# Mutating a nanobody against an MmcQ/YjbR family protein

A phenylalanine sits in the N-terminal loop of this target, a greasy ring in a stretch rich in acidic residues. The target is an MmcQ/YjbR family DNA-binding protein from a Chloroflexota bacterium, and the binder is a nanobody. All structures and outcomes described here were computed, and none was measured.

Target sequence: MPEFTHDPEMEPVLDNLMAGMPHVTKGKMFGYPGYKVNGKLAVGLFDVGLTAKVGAEKAQEVIGQPGVQAFEPMPGRVWKDWVHIVEDNLDDYAKHRALYEFAVQYVAENG

Starting nanobody: EVQLVESGGGLVQAGGSLRLSCVASGINANLKYMAWYRQPPGNERDWVATIIRERIYYADSVKGRFTVSRDNAKNTLYLQMNSLEPEDTATYYCWDLRNKIWGQGTLVTVSS

Predicted starting complex, target first:
């Protein structure tokens, strides 16, 4: 496995995006910084960019939009409930705020 | 679609140097999220180095001997390999972390 687990420059980006979100707690999952709802990860760092748990239906709906792709944490293994958000410019992550908000609500309701 | 082509491999004596190139092409090609891997004969691919925007990370086995750089005007990622050892013998691949695309590889053979 690569020694690179996440881009540390993304941590301030994530913190800024999640500022003001109700009922989230910053934490880690397997060493990856992220924001949890009821102890379960909703939005986090992985590899490059951000991951968000939005559920399979929402994931199918948004995968393929600019900057939004399937989340494949290991080659050949797609996590159906998650999306991977990757942007070239750090300022562009704010364009996906609705997805981060959706993920927080989804995890609050469905775990 | 992004395509990656490595070159610069060859036979070199231990203690020598070699520079590998990885040329990226295609509509969304850029070099912000790239890595080098190598596959020794009969073994799995091993991580060598990763470049994320302006930060570069190296495997312990190559630190101080290998240097990653890029030339954005040529869309080319480089791996400068110095003080080569026989255990550096491998097929070297570049990897695009964003687009999840491997190059075809270039063989480096280091003789004693």
């Amino acid at each position: 496995m690569p020694e690179f687990t996440h881009d540390p420059e993304m941590e301030p980006v994530l913190d800024n995006l999640m500022a003001g979100m109700p009922h989230v707690t910053k934490g880690k999952m397997f060493g990856y910084p992220g924001y949890k709802v009821n102890g379960k990860l909703a939005v986090g760092l992985f590899d490059v960019g951000l991951t968000a748990k939005v559920g399979a239906e929402k994931a199918q709906e948004v995968i393929g939009q600019p900057g939004v792709q399937a989340f494949e944490p290991m080659p050949g293994r797609v996590w159906k409930d998650w999306v991977h958000i990757v942007e070239d410019n750090l300022d562009d992550y704010a364009k996906h705020r609705a997805l981060y908000e959706f993920a927080v609500q989804y995890v609050a309701e469905n775990g | 679609e992004v395509q990656l082509v490595e070159s610069g491999g060859g036979l070199v004596q231990a203690g020598g140097s070699l520079r590998l190139s990885c040329v990226a092409s295609g509509i969304n090609a850029n070099l912000k999220y790239m890595a080098w891997y190598r596959q020794p004969p009969g073994n799995e691919r091993d991580w060598v180095a990763t470049i994320i925007r302006e930060r570069i990370y190296y495997a312990d086995s190559v630190k101080g001997r290998f240097t990653v750089s890029r030339d954005n005007a040529k869309n080319t990622l480089y791996l400068q390999m110095n003080s080569l050892e026989p255990e550096d013998t491998a097929t070297y691949y570049c990897w695009d972390l964003r687009n999840k695309i491997w190059g075809q590889g270039t063989l480096v053979t280091v003789s004693s």

Numbering runs sequentially along each chain, without an antibody scheme. Mutations always refer to the nanobody. Each variant was built from and compared with the working design, the best one so far. At first that was the starting nanobody, which had no reliably predicted binding mode.

## N30S + Y33R + R55Y

The predicted effect of N30S + Y33R + R55Y was negative. CDR1 gained a positive charge while CDR2 traded one for an aromatic ring. Neither version docked convincingly, so no contacts could explain the decline.

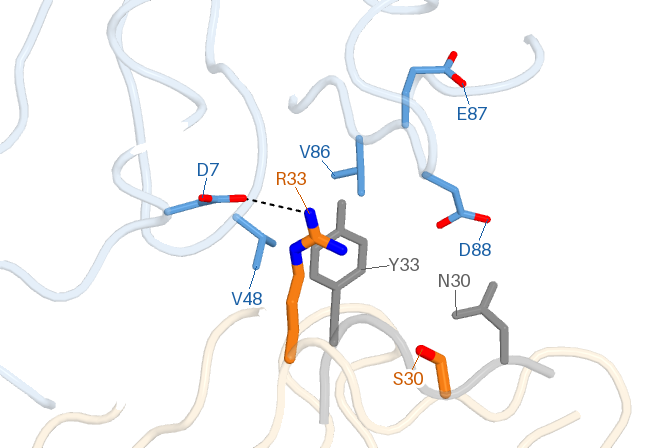
Y33R and N30S with target D7, V48 and V86 to D88; in the close-ups, old side chains are gray, new ones orange and target residues blue. Each close-up shows one of several predicted models, with close polar atoms joined by dashes; some don't hold up in repeat predictions, and the text doesn't count them.

## Y33R + I52L + Y57Q

Y33R + I52L + Y57Q also had a negative predicted effect. It replaced two tyrosines with flexible polar residues and shifted the branching of a CDR2 side chain. The binding mode remained uncertain.

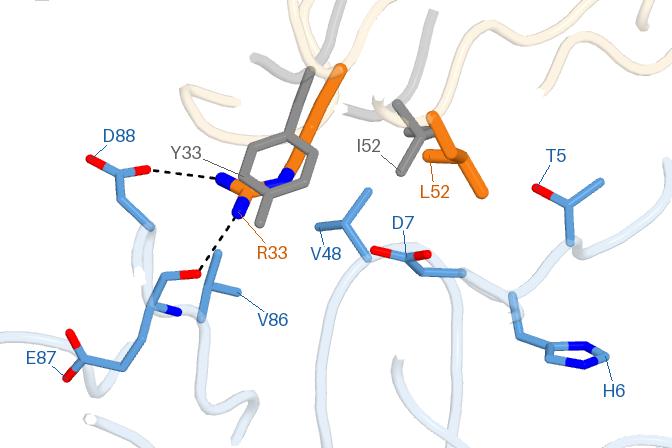
Y33R and I52L with target T5 to D7, V48 and V86 to D88.

## Y33L + R53V + R55G

For Y33L + R53V + R55G, the prediction was negative. Removing two CDR2 arginines may have reduced attraction to an acidic target, but there was no dependable complex to check this against.

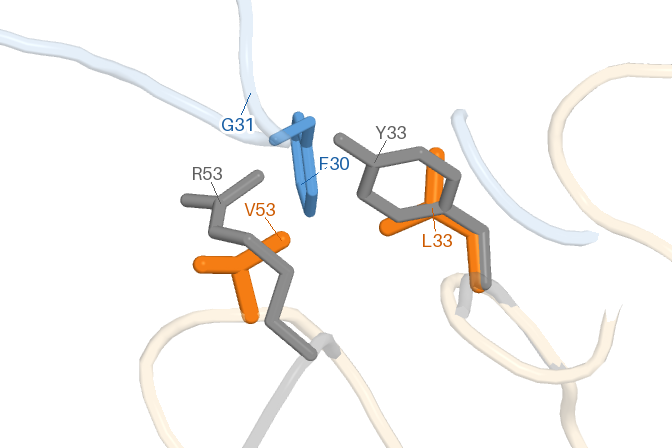
Y33L and R53V with target F30 and G31, the old binder overlaid on the new pose.

## Y33K + R98H

Y33K + R98H came out negative in the prediction. It put a charged lysine in CDR1 and a compact, mostly neutral histidine in CDR3. The nanobody still found no clear position on the target.

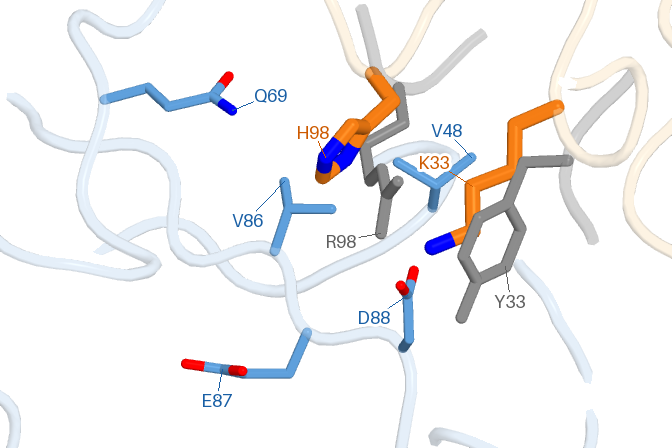
Y33K and R98H with target V48, Q69 and V86 to D88.

## Y33K + R55I + L97R

The predicted effect of Y33K + R55I + L97R was negative. CDR1 and CDR3 each gained a charge, while CDR2 became more hydrophobic. This redistribution produced no credible interface.

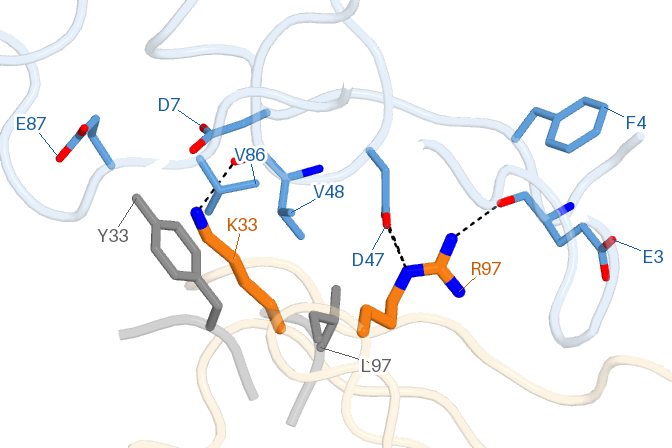
Y33K and L97R with target E3, F4, D7, D47, V48, V86 and E87.

## Y33F + R53Y + L97G

With Y33F + R53Y + L97G, the predicted effect was again negative. The nanobody lost a hydroxyl in CDR1, a charge in CDR2 and a hydrophobic side chain in CDR3. Uncertain docking left the cause open.

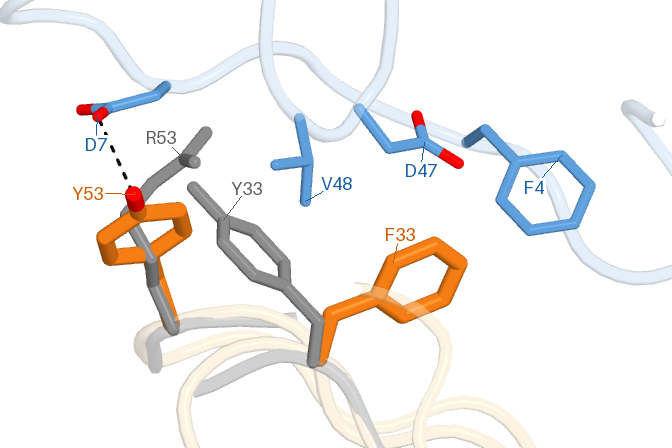
R53Y and Y33F with target F4, D7, D47 and V48, the old binder overlaid on the new pose.

## R53W + R98V

R53W + R98V had a negative predicted effect. Exchanging arginines in CDR2 and CDR3 for hydrophobic residues offered more surface to bury, but the model settled on no binding mode.

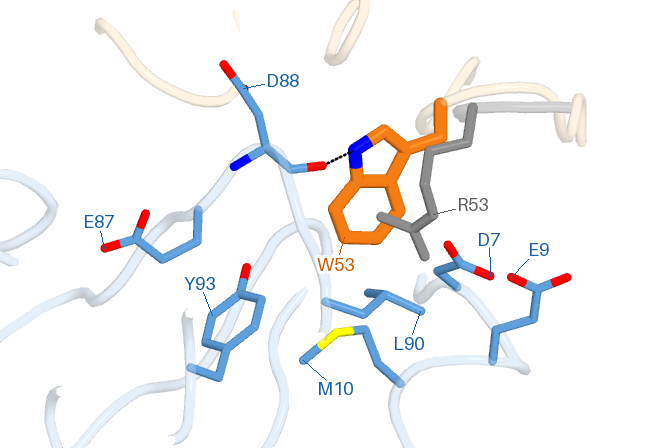
R53W with target D7, E9, M10, E87, D88, L90 and Y93.

## R55K + L97P + R98Y

The prediction for R55K + L97P + R98Y was negative. Lysine preserved the CDR2 charge, while proline constrained the CDR3 backbone beside a new aromatic ring. No trustworthy contacts emerged, and the starting nanobody remained the working design.

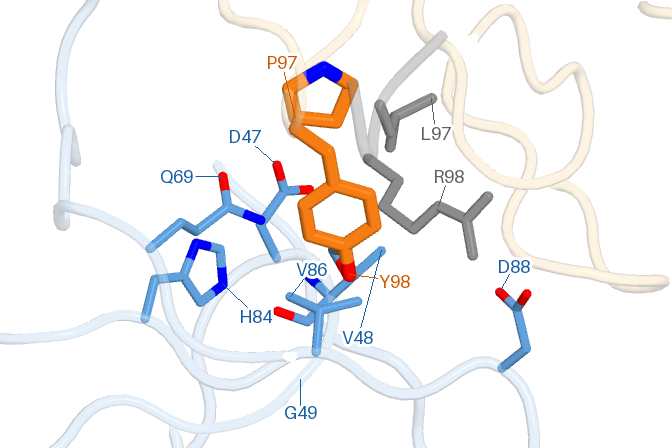
R98Y and L97P with target D47 to G49, Q69, H84, V86 and D88.

## Y33M + R98H

The predicted effect of Y33M + R98H was positive, and a defined interface appeared. In CDR1, M33 rested against target V48 and D88. In CDR3, H98 lay against target V86 and hydrogen bonded to that residue's backbone and to target D88. Its own backbone bonded to target Q69.

This variant differed from Y33K + R98H only at position 33, so methionine outperformed lysine there. An uncharged side chain plausibly suited the neighboring target valine better. The histidine's own contribution was not isolated. Both mutations entered the working design.

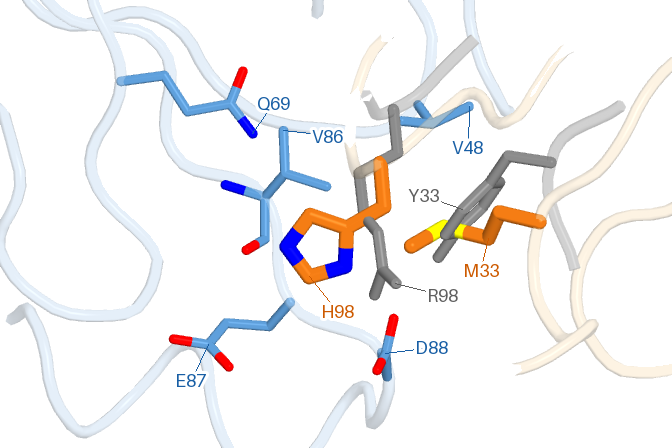
R98H and Y33M with target V48, Q69 and V86 to D88.

## K32I + M33Y + K100R

K32I + M33Y + K100R had a strongly positive predicted effect. The restored Y33 covered target V48 and V86 and hydrogen bonded to the backbone of target E87. Tyrosine could offer both a broad hydrophobic face and a hydroxyl, which methionine lacked. Next door, I32 kept the lysine's contact with target D88 but gave up its hydrogen bond to target N89.

In CDR3, K100 had hydrogen bonded to target Q69 and H84. R100 instead lay against target F46 and formed a salt bridge with target D47. Elsewhere, framework W47 gained contacts with target M1 and E3, and the nanobody's L97 reached target D47, while its N30 and H98 lost hydrogen bonds to target D88.

All three mutations were carried forward, with the credit undivided. The starting nanobody also had Y33, so that tyrosine was evidently insufficient by itself.

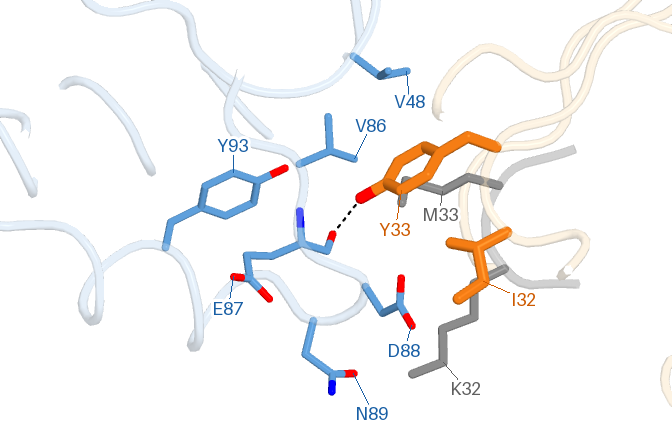
M33Y and K32I with target V48, V86 to N89 and Y93.

## T50M + R53W

For T50M + R53W, the predicted effect was strongly negative. In CDR2, T50 had touched target F4, while R53 had formed salt bridges with target D7 and E9 and contacted target L90. The variant no longer docked reliably. Tryptophan could not replace the charge pairing, and methionine may have crowded the phenylalanine.

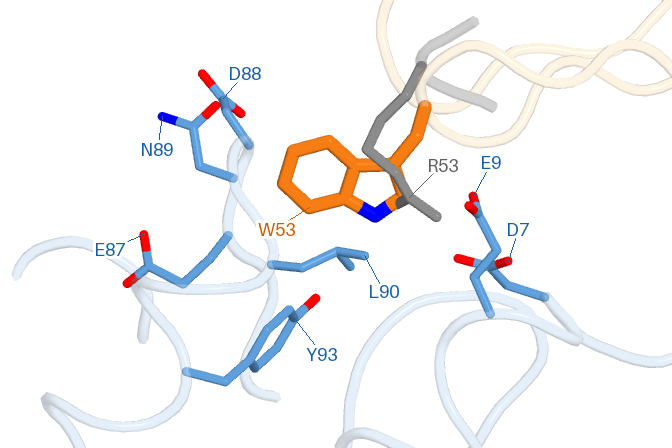
R53W with target D7, E9, E87 to L90 and Y93, the variant overlaid on the earlier design's pose.

## Y33L + Y57T

Y33L + Y57T was strongly negative in the prediction. L33 only grazed target V48 and V86 to D88, losing the tyrosine's backbone hydrogen bond. In CDR2, Y57 had covered target M1, F4 and P8, whereas T57 made no lasting contact.

The nanobody shifted, and its W47 left target M1, E3 and F4. Its N30 and H98 regained bonds to target D88, and its R55 reached target P8, but these apparently could not offset the loss of two aromatic rings.

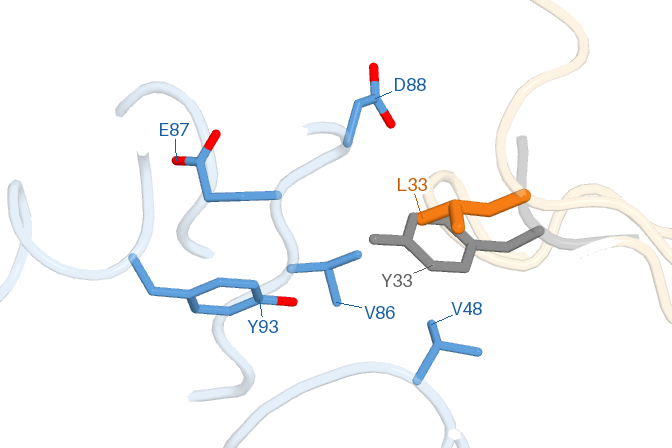
Y33L with target V48, V86 to D88 and Y93.

## Y33L + Y58F

The predicted effect of Y33L + Y58F was strongly negative too. L33 contacted target F4 and V48 but not target V86 or E87. In CDR2, Y58 had merely brushed target M1, and F58 had no consistent partner.

As the nanobody moved, its L97 lost target D47 and its H98 lost the backbone bond to target Q69, although its R53 gained a bond to the backbone of target D88. Since position 58 was peripheral, Y33L seemed the likelier cause.

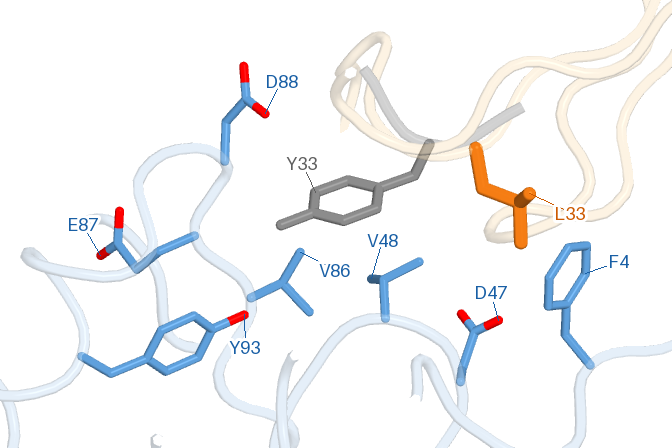
Y33L with target F4, D47, V48, V86 to D88 and Y93.

## T50L + R55Y

T50L + R55Y produced a large negative predicted effect. The binding mode became uncertain after these CDR2 changes, which enlarged the residue facing target F4 and removed R55's salt bridge with target E9. Crowding, lost charge or both could have been responsible.

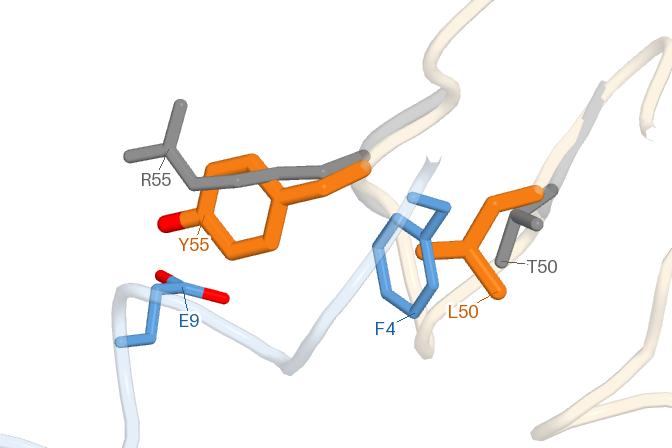
R55Y and T50L with target F4 and E9, the variant overlaid on the earlier design's pose.

## R53I + A59L + R100G

With R53I + A59L + R100G, the prediction was strongly negative, and no dependable complex remained. The two arginines had paired with target D7, E9 and D47, which neither isoleucine nor glycine could do. A59 in CDR2 had hardly reached target M1, so the lost salt bridges were the more plausible explanation.

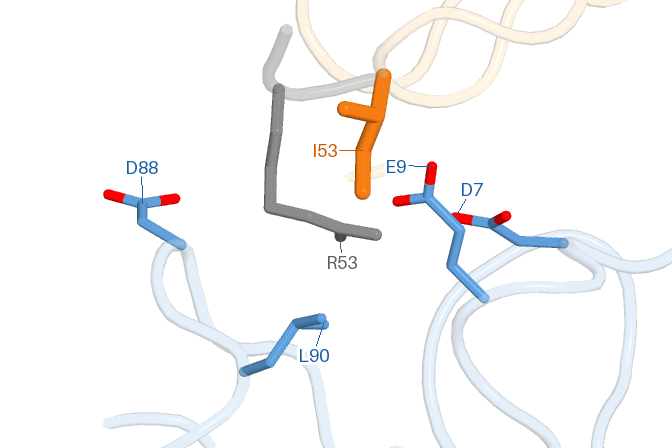
R53I with target D7, E9, D88 and L90.

## Y33L + R55H + A59W

The predicted effect of Y33L + R55H + A59W was strongly negative, with no clear docking. Leucine lacked the hydroxyl that had reached the backbone of target E87, and histidine was a poor substitute for arginine's charge beside target E9. Tryptophan also added bulk near target M1. Their separate effects could not be resolved.

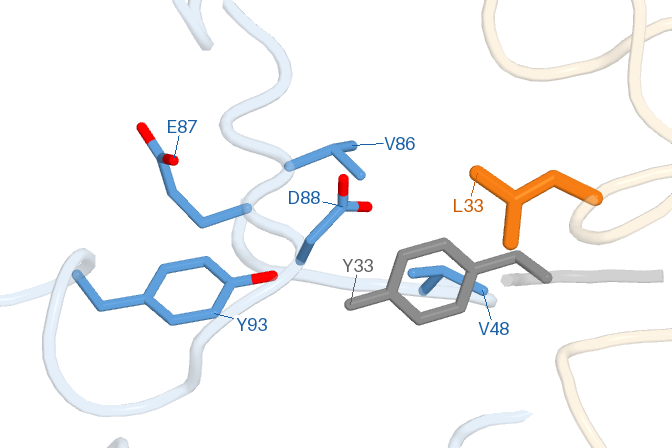
Y33L with target V48, V86 to D88 and Y93.

## H98R + R100G

H98R + R100G had a strongly negative predicted effect and left the binding mode undefined. H98 had hydrogen bonded to target Q69 and rested on target V86, while R100 had engaged target F46 and D47. CDR3 still carried an arginine, two positions earlier, which suggested that placement mattered more than simply having the charge.

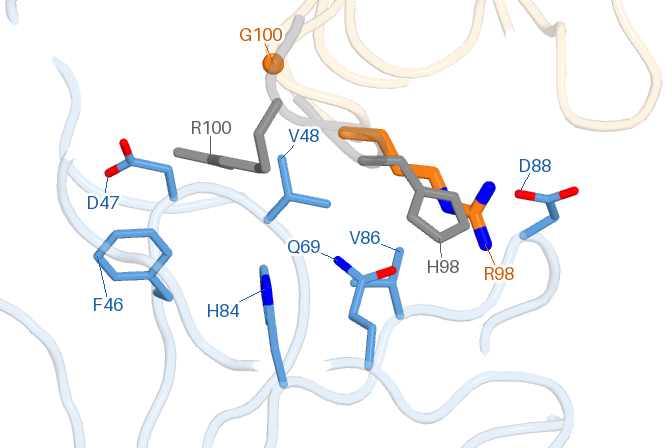
H98R and R100G with target F46 to V48, Q69, H84, V86 and D88.

## I56T + Y57W + N99R

For I56T + Y57W + N99R, the predicted effect was positive. W57 kept the tyrosine's contacts with target F4 and P8, though not with target M1. Its larger ring may have covered the phenylalanine and proline more fully. Positions 56 in CDR2 and 99 in CDR3 made no persistent contact before or after, although R99 could have added general attraction to the acidic surface.

Elsewhere in the nanobody, N30 regained its bond to target D88, R53 added packing against target E9, and R55 moved from target E9 to P8. W47 lost target M1, and I52 lost target V48. No single mutation could be credited, and all three joined the working design.

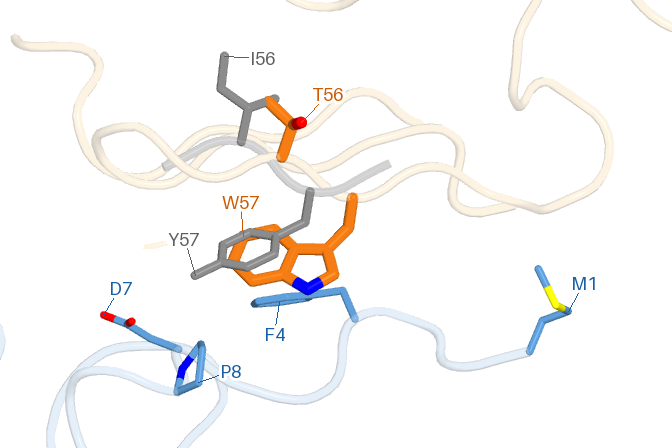
Y57W and I56T with target M1, F4, D7 and P8.

## Y33L + T50F + R53G

The prediction for Y33L + T50F + R53G was strongly negative, and the nanobody lost its defined position. The mutations removed the ring spanning target V48 and V86, placed a bulky residue against target F4, and eliminated the salt bridges to target D7 and E9. Any of these could have contributed.

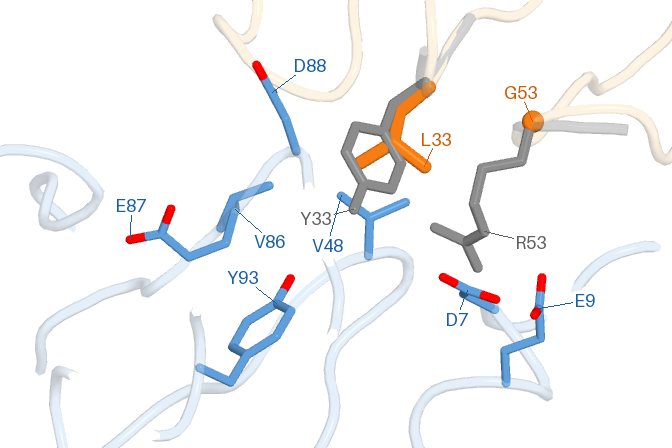
Y33L and R53G with target D7, E9, V48, V86 to D88 and Y93, the variant overlaid on the earlier design's pose.

## The resulting design

The best design carried K32I + I56T + Y57W + R98H + N99R + K100R. It was predicted to be far better than the starting nanobody and had a confidently modelled interface.

Final nanobody: EVQLVESGGGLVQAGGSLRLSCVASGINANLIYMAWYRQPPGNERDWVATIIRERTWYADSVKGRFTVSRDNAKNTLYLQMNSLEPEDTATYYCWDLHRRIWGQGTLVTVSS

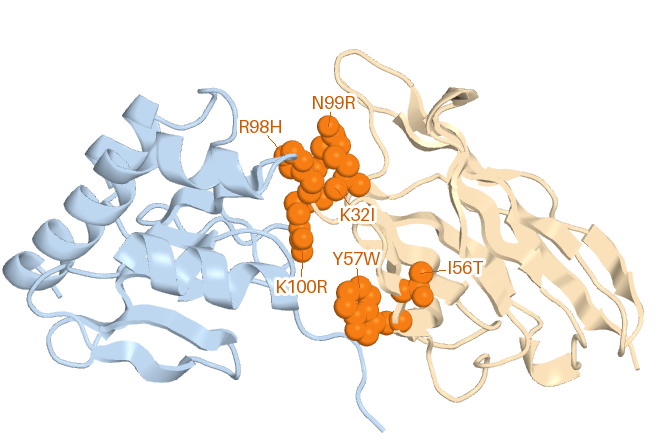
The whole final complex, with the target pale blue, the nanobody pale orange and side chains that differ from the start as orange spheres.

## What this target wants from a binder

The predictions favored hydrophobic cover around target F4, supplied by the nanobody's W47, T50, I52, W57 and L97. An aromatic ring at position 57 also reached target P8. Over target V48 and V86, they favored tyrosine at position 33, with its hydrogen bond to the backbone of target E87. Beside it, the nanobody's N30 and I32 met target D88, while a compact H98 touched target V86 and bonded through its backbone to target Q69.

The acidic residues were best matched by well-placed arginines: the nanobody's R53 for target D7 and E9, and its R100 for target D47.

The predictions disfavored variants that removed those arginines, replaced R55, enlarged T50, shrank position 57, or put leucine or a positive charge at position 33. Because mutations were always made in combination, these are inferences from recurring patterns and contacts, and actual binding remains unknown.